# Reading substitutions in a nanobody against ATP phosphoribosyltransferase

The target was ATP phosphoribosyltransferase from Dikarya, possibly a single domain of it.

Target sequence: MASSLRRFTLVFYVPPASAAACKAAIFKAGAGRYPGPGGYTECAWQTSGTGQFRPGDAANPAIGKVGELEETPEVRVETLIVGEDTTRNAVAALKEAHPYEEVPYQVYRVEDF

Starting nanobody, numbered sequentially along the chain: QVQLQESGGGLVQPGGSLRLSCAASGFTVYDYLMSWVRQAPGKGLEVVSDIAKGTSSTYYADSVRGRFTISRDNAKNTLYLQMNSLKPEDTAVYYCAKFKSSYSFRGFAYRGPGTQVTVSS

In silico complex, binder last:
Amino acid sequence: MASSLRRFTLVFYVPPASAAACKAAIFKAGAGRYPGPGGYTECAWQTSGTGQFRPGDAANPAIGKVGELEETPEVRVETLIVGEDTTRNAVAALKEAHPYEEVPYQVYRVEDF
Amino acid sequence: QVQLQESGGGLVQPGGSLRLSCAASGFTVYDYLMSWVRQAPGKGLEVVSDIAKGTSSTYYADSVRGRFTISRDNAKNTLYLQMNSLKPEDTAVYYCAKFKSSYSFRGFAYRGPGTQVTVSS
């Protein structure tokens, strides 16, 4: 029964040039499909923003010994996924399409109220 | 072994054009997100443009949108940056990069030695 399936929100971060390919891959895997009578597909929300990080490894002593705060343009995408197996498939599809070896994403369980 | 070599920089007057090239070896540029990054004197690093793996999807920083065009030639395994309507603010060392993770030159990118672009009267 569709109402007994667990629902998840997948959130990920991606360089802007790669956002479309990542969305296409996860939609093909079943993300972004709402179960209601409207039958909406490819549903997502995204926003352009600035990611930040400070490199902490010792690989760069020639730059004065401390990693500087770095900023990079990125897109944050979020989408609903119904079903645990579909969520696993969507995360696998995301990892394959994403340009990074370490993909920044989270999966949140959605409560029913 | 991944290697990148930039070329095509030089001195140019404001309003002029340059085309930067990045010859790549050890990997196929088409299969990866490729970036141009610049560092102006006394400033931090700025991602100027990206081109997505396997597609023509691109990104441009606001400071260069409409003036710069990123492209690649898969037969030559080479990335390009066409720079038109150059301004003194575009003076920088330009690097091409293949990032492994979040953008960083300190430990998450393969890049070349860079090519100097100087825009001056």

All structures and binding effects described here came from computation rather than measurement.

## 1. T55V/F99Y/S101G

T55V/F99Y/S101G left predicted affinity about the same, so the starting nanobody remained the reference. In CDR2, neither T55 nor V55 made a lasting contact. In CDR3, F99 had grazed target P99 and Y100, which tyrosine no longer did, while G101 kept only a light touch on target Y100. The pose shifted, but these side chains had offered little contact to lose.

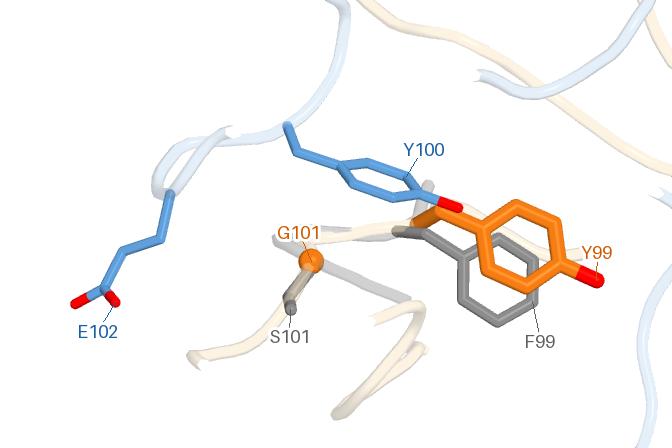
S101G and F99Y are shown with target Y100 and E102, with old side chains in gray, new ones in orange and target residues in blue. Each close-up shows one of several predicted models, with close polar atoms joined by dashes; some don't hold up in repeat predictions, and the text doesn't count them.

## 2. S102Y/S104K/R106L

By the model, S102Y/S104K/R106L was about as likely to bind as the reference, and it was not kept. Binder R106 had rested against target P55 and I63 and formed salt bridges with target E68 and E70, whereas leucine merely brushed target N60. Binder K104 found no steady partner. However, binder Y102 hydrogen-bonded to target E74 and lay against target Y100, and binder F105 settled onto target P55. These aromatic contacts may have offset the lost charge pairing.

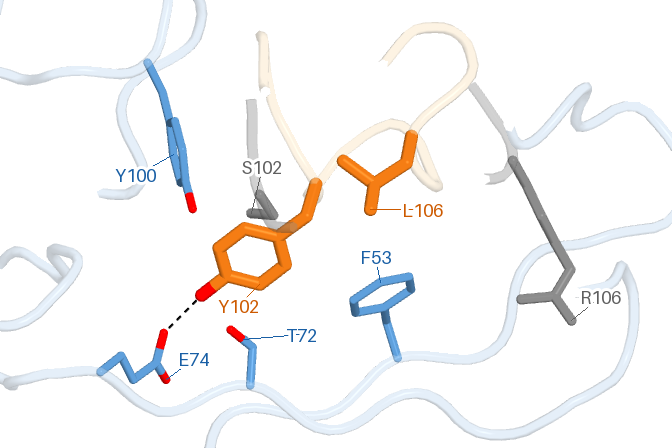
R106L and S102Y appear with target F53, T72, E74 and Y100, with the old binder laid onto the new pose.

## 3. K53N/T58W/S101R

K53N/T58W/S101R was expected to reduce affinity and was set aside. Binder K53 had hydrogen-bonded to the backbone of target E96 and A97, at the end of a helix. Such exposed carbonyls suit a lysine, and asparagine may have been too short to reach them. The mutant had no reliable pose, however, and added bulk at the lightly contacting binder positions 58 and 101 could also have mattered.

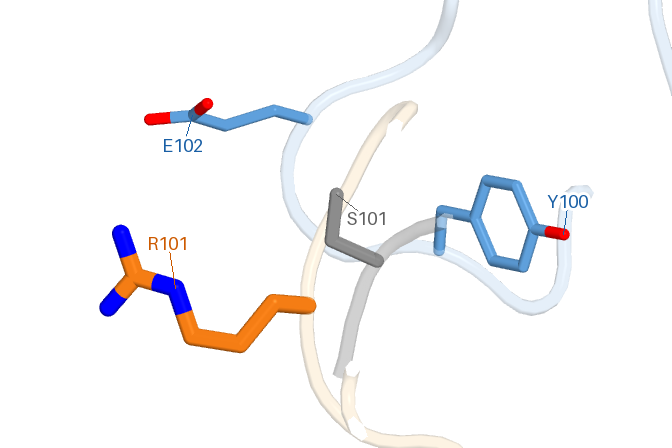
S101R is shown with target Y100 and E102.

## 4. K100V/S101I/S104L

The model rated K100V/S101I/S104L far less likely to bind, and the reference stood. Binder K100 had lain against target E101, their backbones joined by hydrogen bonding, while binder S101 and S104 had made little or no contact. The mutant could not be placed with confidence. Valine and isoleucine branch close to the main chain and might have disturbed that pairing, although no substitution was tested alone.

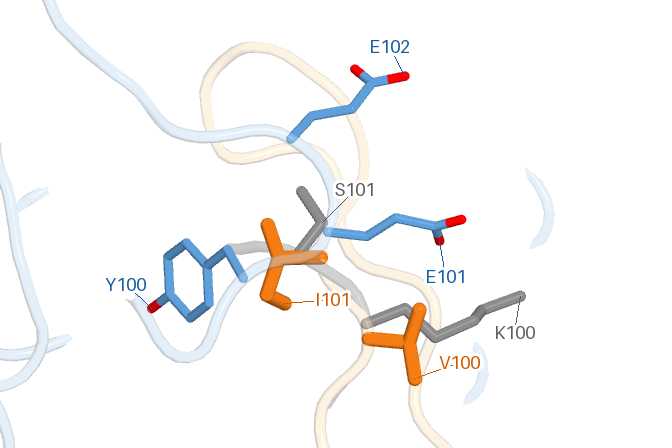
S101I and K100V are shown with target Y100, E101 and E102.

## 5. F99T/S101G/S102P

F99T/S101G/S102P was expected to enhance affinity and became the reference. Where binder S102 had skimmed target F53 and Y100, proline set its ring against Y100. Binder T99 and G101 touched the target only lightly, and binder K53 gained a hydrogen bond to the backbone of target H98. Smaller residues at 99 and 101 may have let CDR3 settle more comfortably, but the credit belonged to the substitutions as a group.

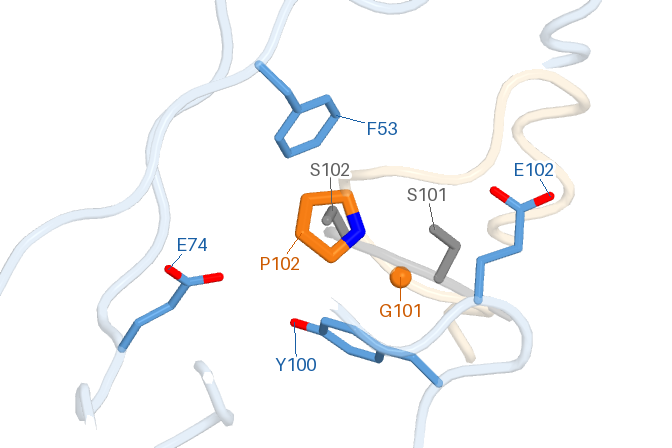
S102P and S101G appear with target F53, E74, Y100 and E102.

## 6. P102E/Y103D/F105E

Expected affinity hardly moved with P102E/Y103D/F105E, which was not carried forward. The pose shifted, and binder E102 lost proline's contact with target Y100. Binder K100 gave up its backbone bond and salt bridge to target E101, and binder K53 its bond to target H98.

In exchange, the backbone of binder D103 paired with target N60, and that of binder E105 with target E101 and E102. Binder T99 also bonded to the backbone of target P99. One set of polar contacts had apparently replaced another of similar worth.

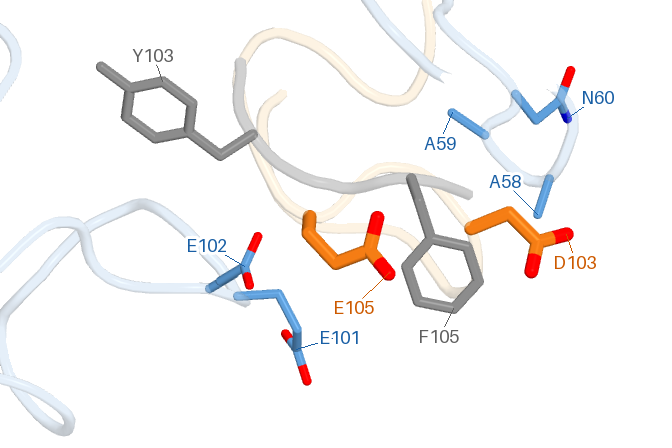
F105E and Y103D are shown with target A58, A59, N60, E101 and E102, with the old binder laid onto the new pose.

## 7. D50V/P102Y/F105W

With D50V/P102Y/F105W, binding became far less likely by the model, so the reference was retained. Binder D50 had sat at the edge of target P15, P16 and A17, binder P102 against target Y100, and binder F105 just within reach of target A59. No dependable pose emerged. Tyrosine at 102 had been tolerated in mutant 2, which cast some suspicion on D50V or F105W, though the surrounding loop was different there.

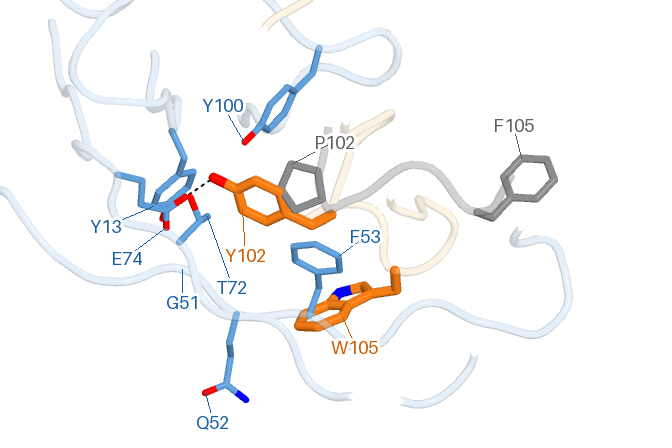
P102Y and F105W appear among target Y13, Q52, F53, T72, E74 and Y100.

## 8. S104G

S104G alone made no appreciable difference to predicted affinity and was not adopted at this step. The binder's serine had no stable partner, and glycine only grazed target F53. The hydroxyl therefore seemed dispensable.

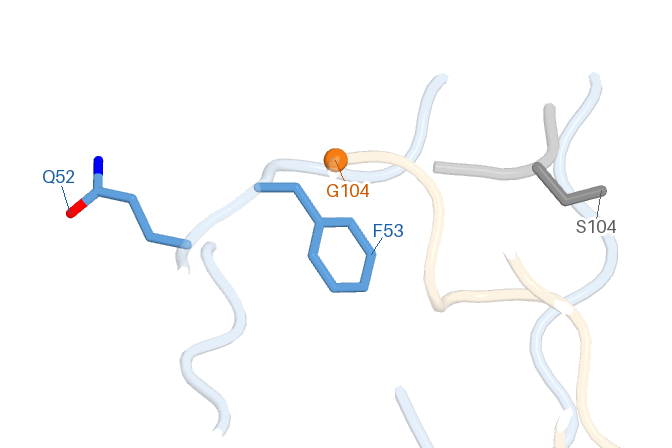
S104G is shown with target Q52 and F53, with the old binder laid onto the new pose.

## 9. Y59M

Y59M was expected to reduce affinity sharply and was dropped. Binder Y59, in CDR2, had rested on target P16 and P73, and with methionine the complex had no trustworthy pose. This single substitution isolated the tyrosine's importance. A flat aromatic face stacks well on proline rings, and a flexible methionine, although hydrophobic, probably could not reproduce that fit.

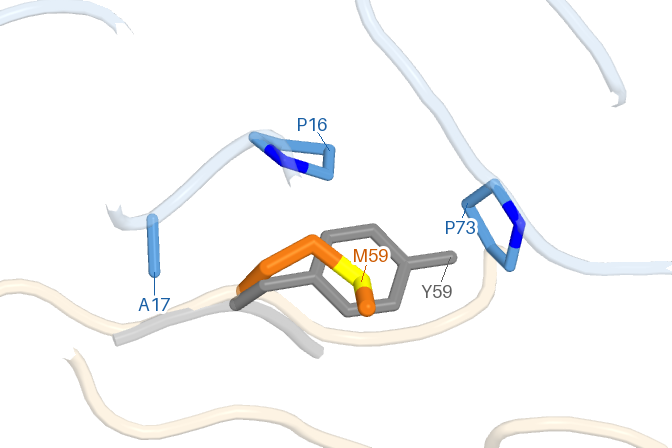
Y59M is shown with target P16, A17 and P73.

## 10. A52L

A52L made the nanobody far less likely to bind, by the model, and the reference stayed. Binder A52 had fitted against A17 in a target helix, whereas the leucine mutant could not be positioned reliably. Contact between alanines implies closely spaced backbones, so the larger side chain probably lacked room.

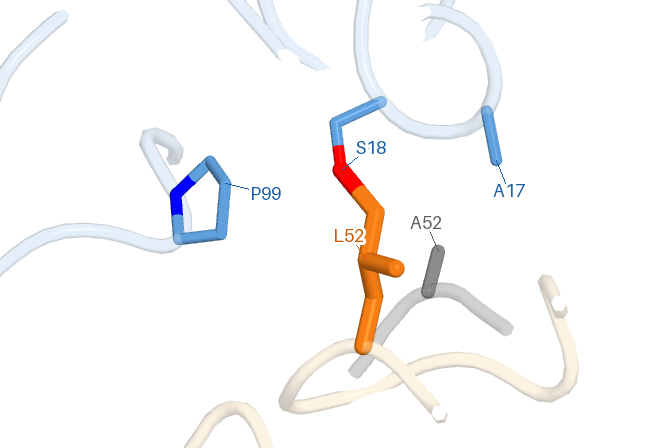
A52L appears with target A17, S18 and P99.

## 11. F105T

Predicted affinity was essentially unchanged by F105T, which was not kept. Binder F105 had only skimmed target A59, and threonine made similarly faint contacts with target A58, A59, N60 and E102. Elsewhere, binder K53 came to rest on target A97. In this reference, the ring at 105 seemed to contribute little.

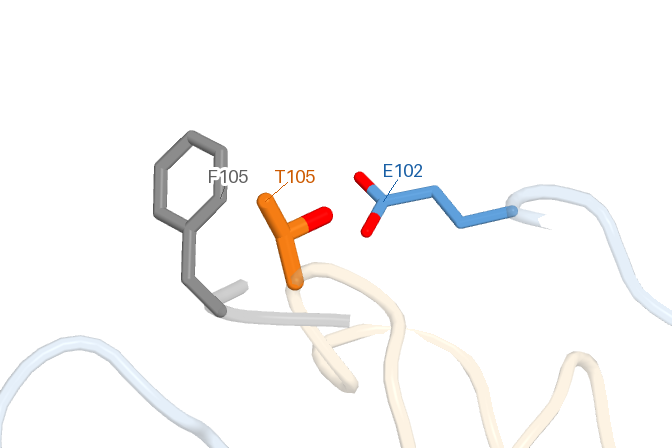
F105T is shown with target E102.

## 12. R106Y

The model found R106Y about as likely to bind as the reference, which remained in place. Binder R106 by now only brushed target N60, having left the salt bridges of the starting complex. Tyrosine nestled against target F53, P55, A59 and P61. The contacts did not explain why this broader packing brought no benefit.

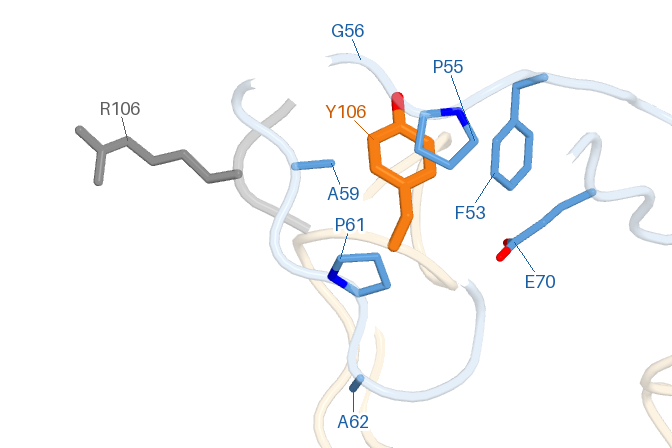
R106Y appears among target F53, P55, A59, P61 and E70, with the old binder laid onto the new pose.

## 13. T99I/S104G/A109G

T99I/S104G/A109G was more likely to bind, by the model, and took over as the reference. Binder I99 touched target P99 and Y100 as lightly as threonine had, and position 104 still had no steady partner. Binder G109 newly grazed target A62, and binder K53 gained packing against target A97.

These modest changes did not clearly explain the gain. Since S104G alone had been neutral, the benefit presumably came from the other substitutions or the combination, perhaps through the backbone shapes that glycine allows.

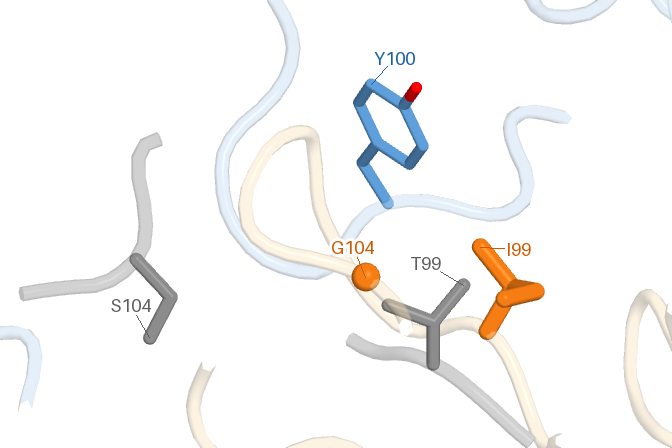
S104G and T99I are shown with target Y100, with the old binder laid onto the new pose.

## 14. S57M/T58L/G107W

A large reduction in affinity was expected from S57M/T58L/G107W, and it was discarded. Binder S57 and T58 had bordered target A17, and binder G107 had lightly touched target A62. Every replacement added bulk, and no convincing pose resulted. Crowding, especially by tryptophan, was a plausible cause, since a light contact need not mean spare room.

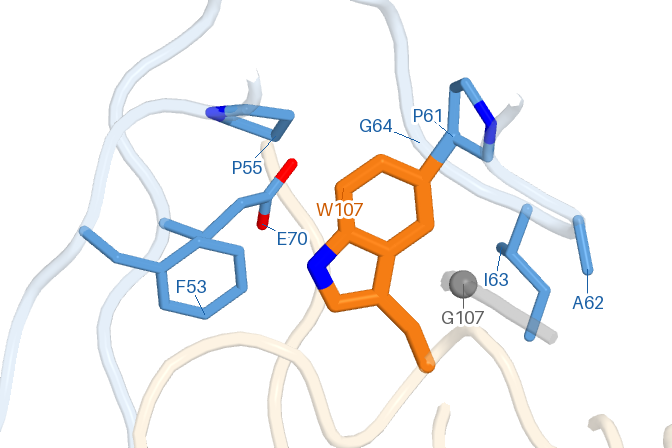
G107W appears among target F53, P55, P61, A62, I63, G64 and E70.

## 15. K53T/T58S/Y59K

By the model, K53T/T58S/Y59K was far less likely to bind and did not replace the reference. Binder K53 had bonded to the backbone of target E96 and H98 while leaning on A97, and binder Y59 had covered target P16, A17 and P73. The mutant's placement was uncertain. Losing lysine's reach and tyrosine's ring seemed a likelier cause than the mild T58S, in line with mutants 3 and 9.

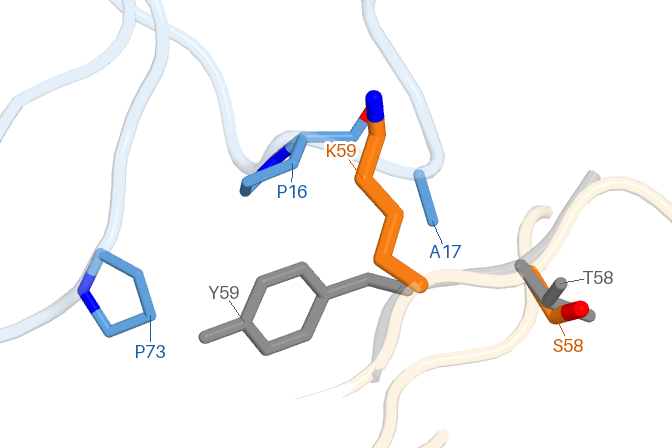
Y59K and T58S are shown with target P16, A17 and P73, with the mutant laid onto the reference pose.

## 16. P102S

P102S, a return to the starting residue, was expected to enhance affinity and gave the new reference. Proline's packing against target Y100 yielded to light serine contacts with target E101 and E102, and the pose shifted. The backbones of binder G101 and Y103 gained hydrogen bonds to target E102, and binder K53 reached target P99. Binder K100 lost its salt bridge to target E101, and binder Y103 left target F53.

Proline restricts the main chain, so removing it may have let the now glycine-rich loop align with the target. A residue that had arrived in a favorable group, as in mutant 5, was not necessarily the best choice in a later setting.

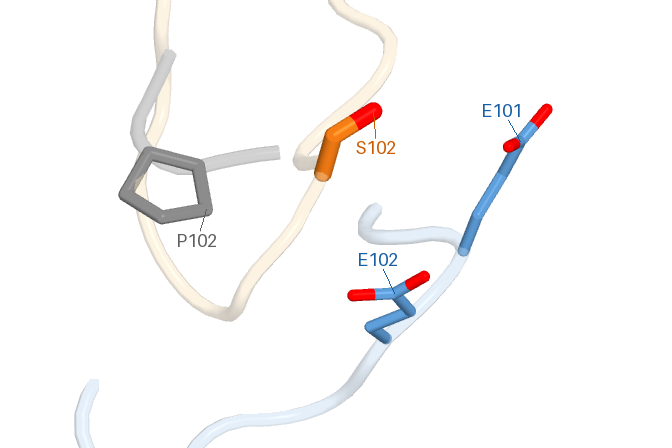
P102S is shown with target E101 and E102, with the old binder laid onto the new pose.

## 17. T28S/S56D/I99D

T28S/S56D/I99D was expected to reduce affinity greatly and was rejected. Binder positions 28 and 56 had no lasting contact before or after. Binder I99 had packed against target Y100, which aspartate scarcely reached. Backbone hydrogen bonds from binder K100, Y103 and G104 to target E101 and E102 disappeared, although binder G101 now paired with target E101 and binder Y103 leaned on target E102. A negative charge beside a nonpolar contact, close to target glutamates, probably unsettled the loop.

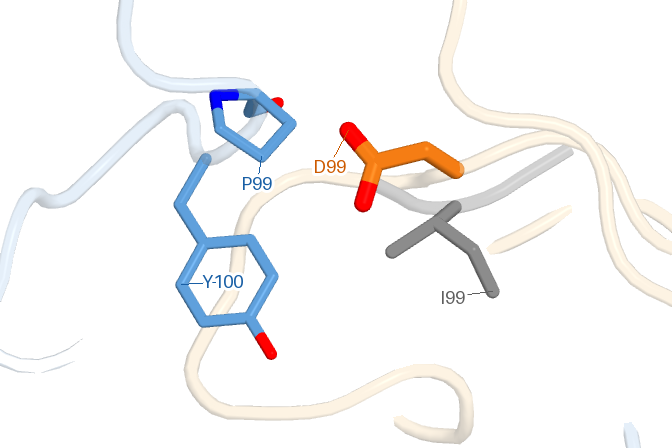
I99D is shown with target P99 and Y100.

## 18. S57I/Y103P/F105S

The model judged S57I/Y103P/F105S much less likely to bind, and the reference held. Binder P103 lay against target E102 and P104 but lost tyrosine's backbone hydrogen bond to E102, possibly because proline has no amide hydrogen. Binder F105, peripheral in mutant 11, had since settled on target Q52 and F53, and serine could not maintain that packing.

Binder L45 also lost its packing with target I63, as did binder K53 with target A97 and P99. New contact between binder I57 and target A17, and backbone pairing between binder G101 and target E101, evidently did not compensate.

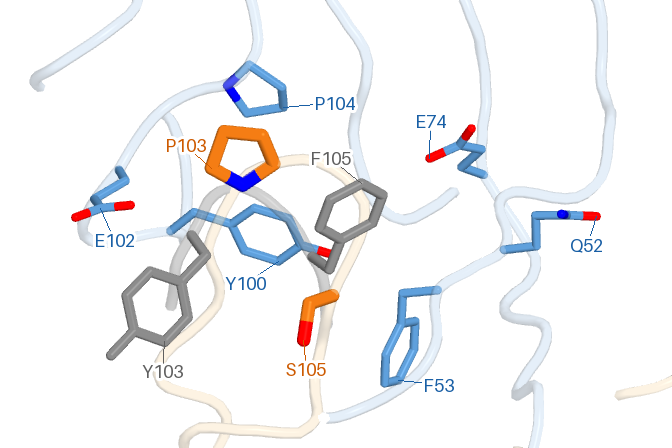
F105S and Y103P appear with target Q52, F53, E74, Y100, E102 and P104.

## The resulting design and the target's preferences

Mutant 16 was the best design overall. It carried F99I/S101G/S104G/A109G relative to the start and, by the model, was far more likely to bind, with a confidently predicted interface.

Final sequence: QVQLQESGGGLVQPGGSLRLSCAASGFTVYDYLMSWVRQAPGKGLEVVSDIAKGTSSTYYADSVRGRFTISRDNAKNTLYLQMNSLKPEDTAVYYCAKIKGSYGFRGFGYRGPGTQVTVSS

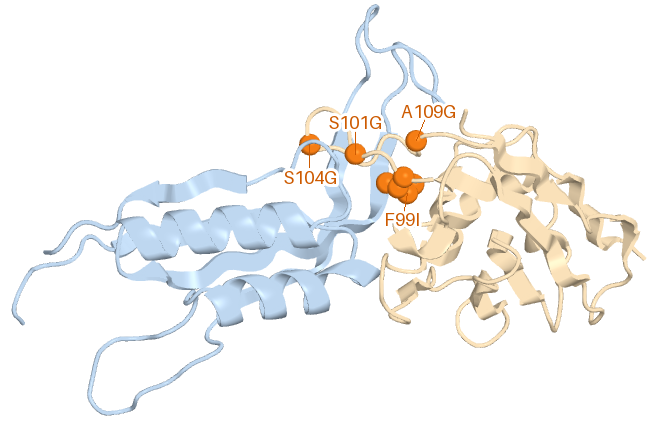
The whole final complex is shown with the target in pale blue, the binder in pale orange and side chains that differ from the start as orange spheres.

In the binder's CDR2, the predictions favored a small A52 against target A17 and an aromatic Y59 over target P16, A17 and P73, both supported by single substitutions. Less directly, they favored a long hydrogen-bond donor, K53, reaching the backbone of target E96 and H98. Untested packing surrounded these residues: binder L33 met target P15 and P99, binder V47 met target T72 and P73, and binder L45, F108 and R111 gathered around target I63.

In CDR3, the predictions favored a pliable loop that bonded through its main chain. Binder K100, G101, Y103, G104 and R106 hydrogen-bonded in this way to target Y100 through E102, with serine preferred over proline at binder 102 in the final loop. Nonpolar side chains completed the fit, with binder I99 on target Y100 and binder F105 on target Q52 and F53.

The predictions disfavored enlarging binder A52 or removing the ring of Y59. Grouped substitutions also argued, less certainly, against shortening K53, adding bulk at 101 or 107, placing an acid at 99, or putting proline at 103, where the binder's backbone engaged the target.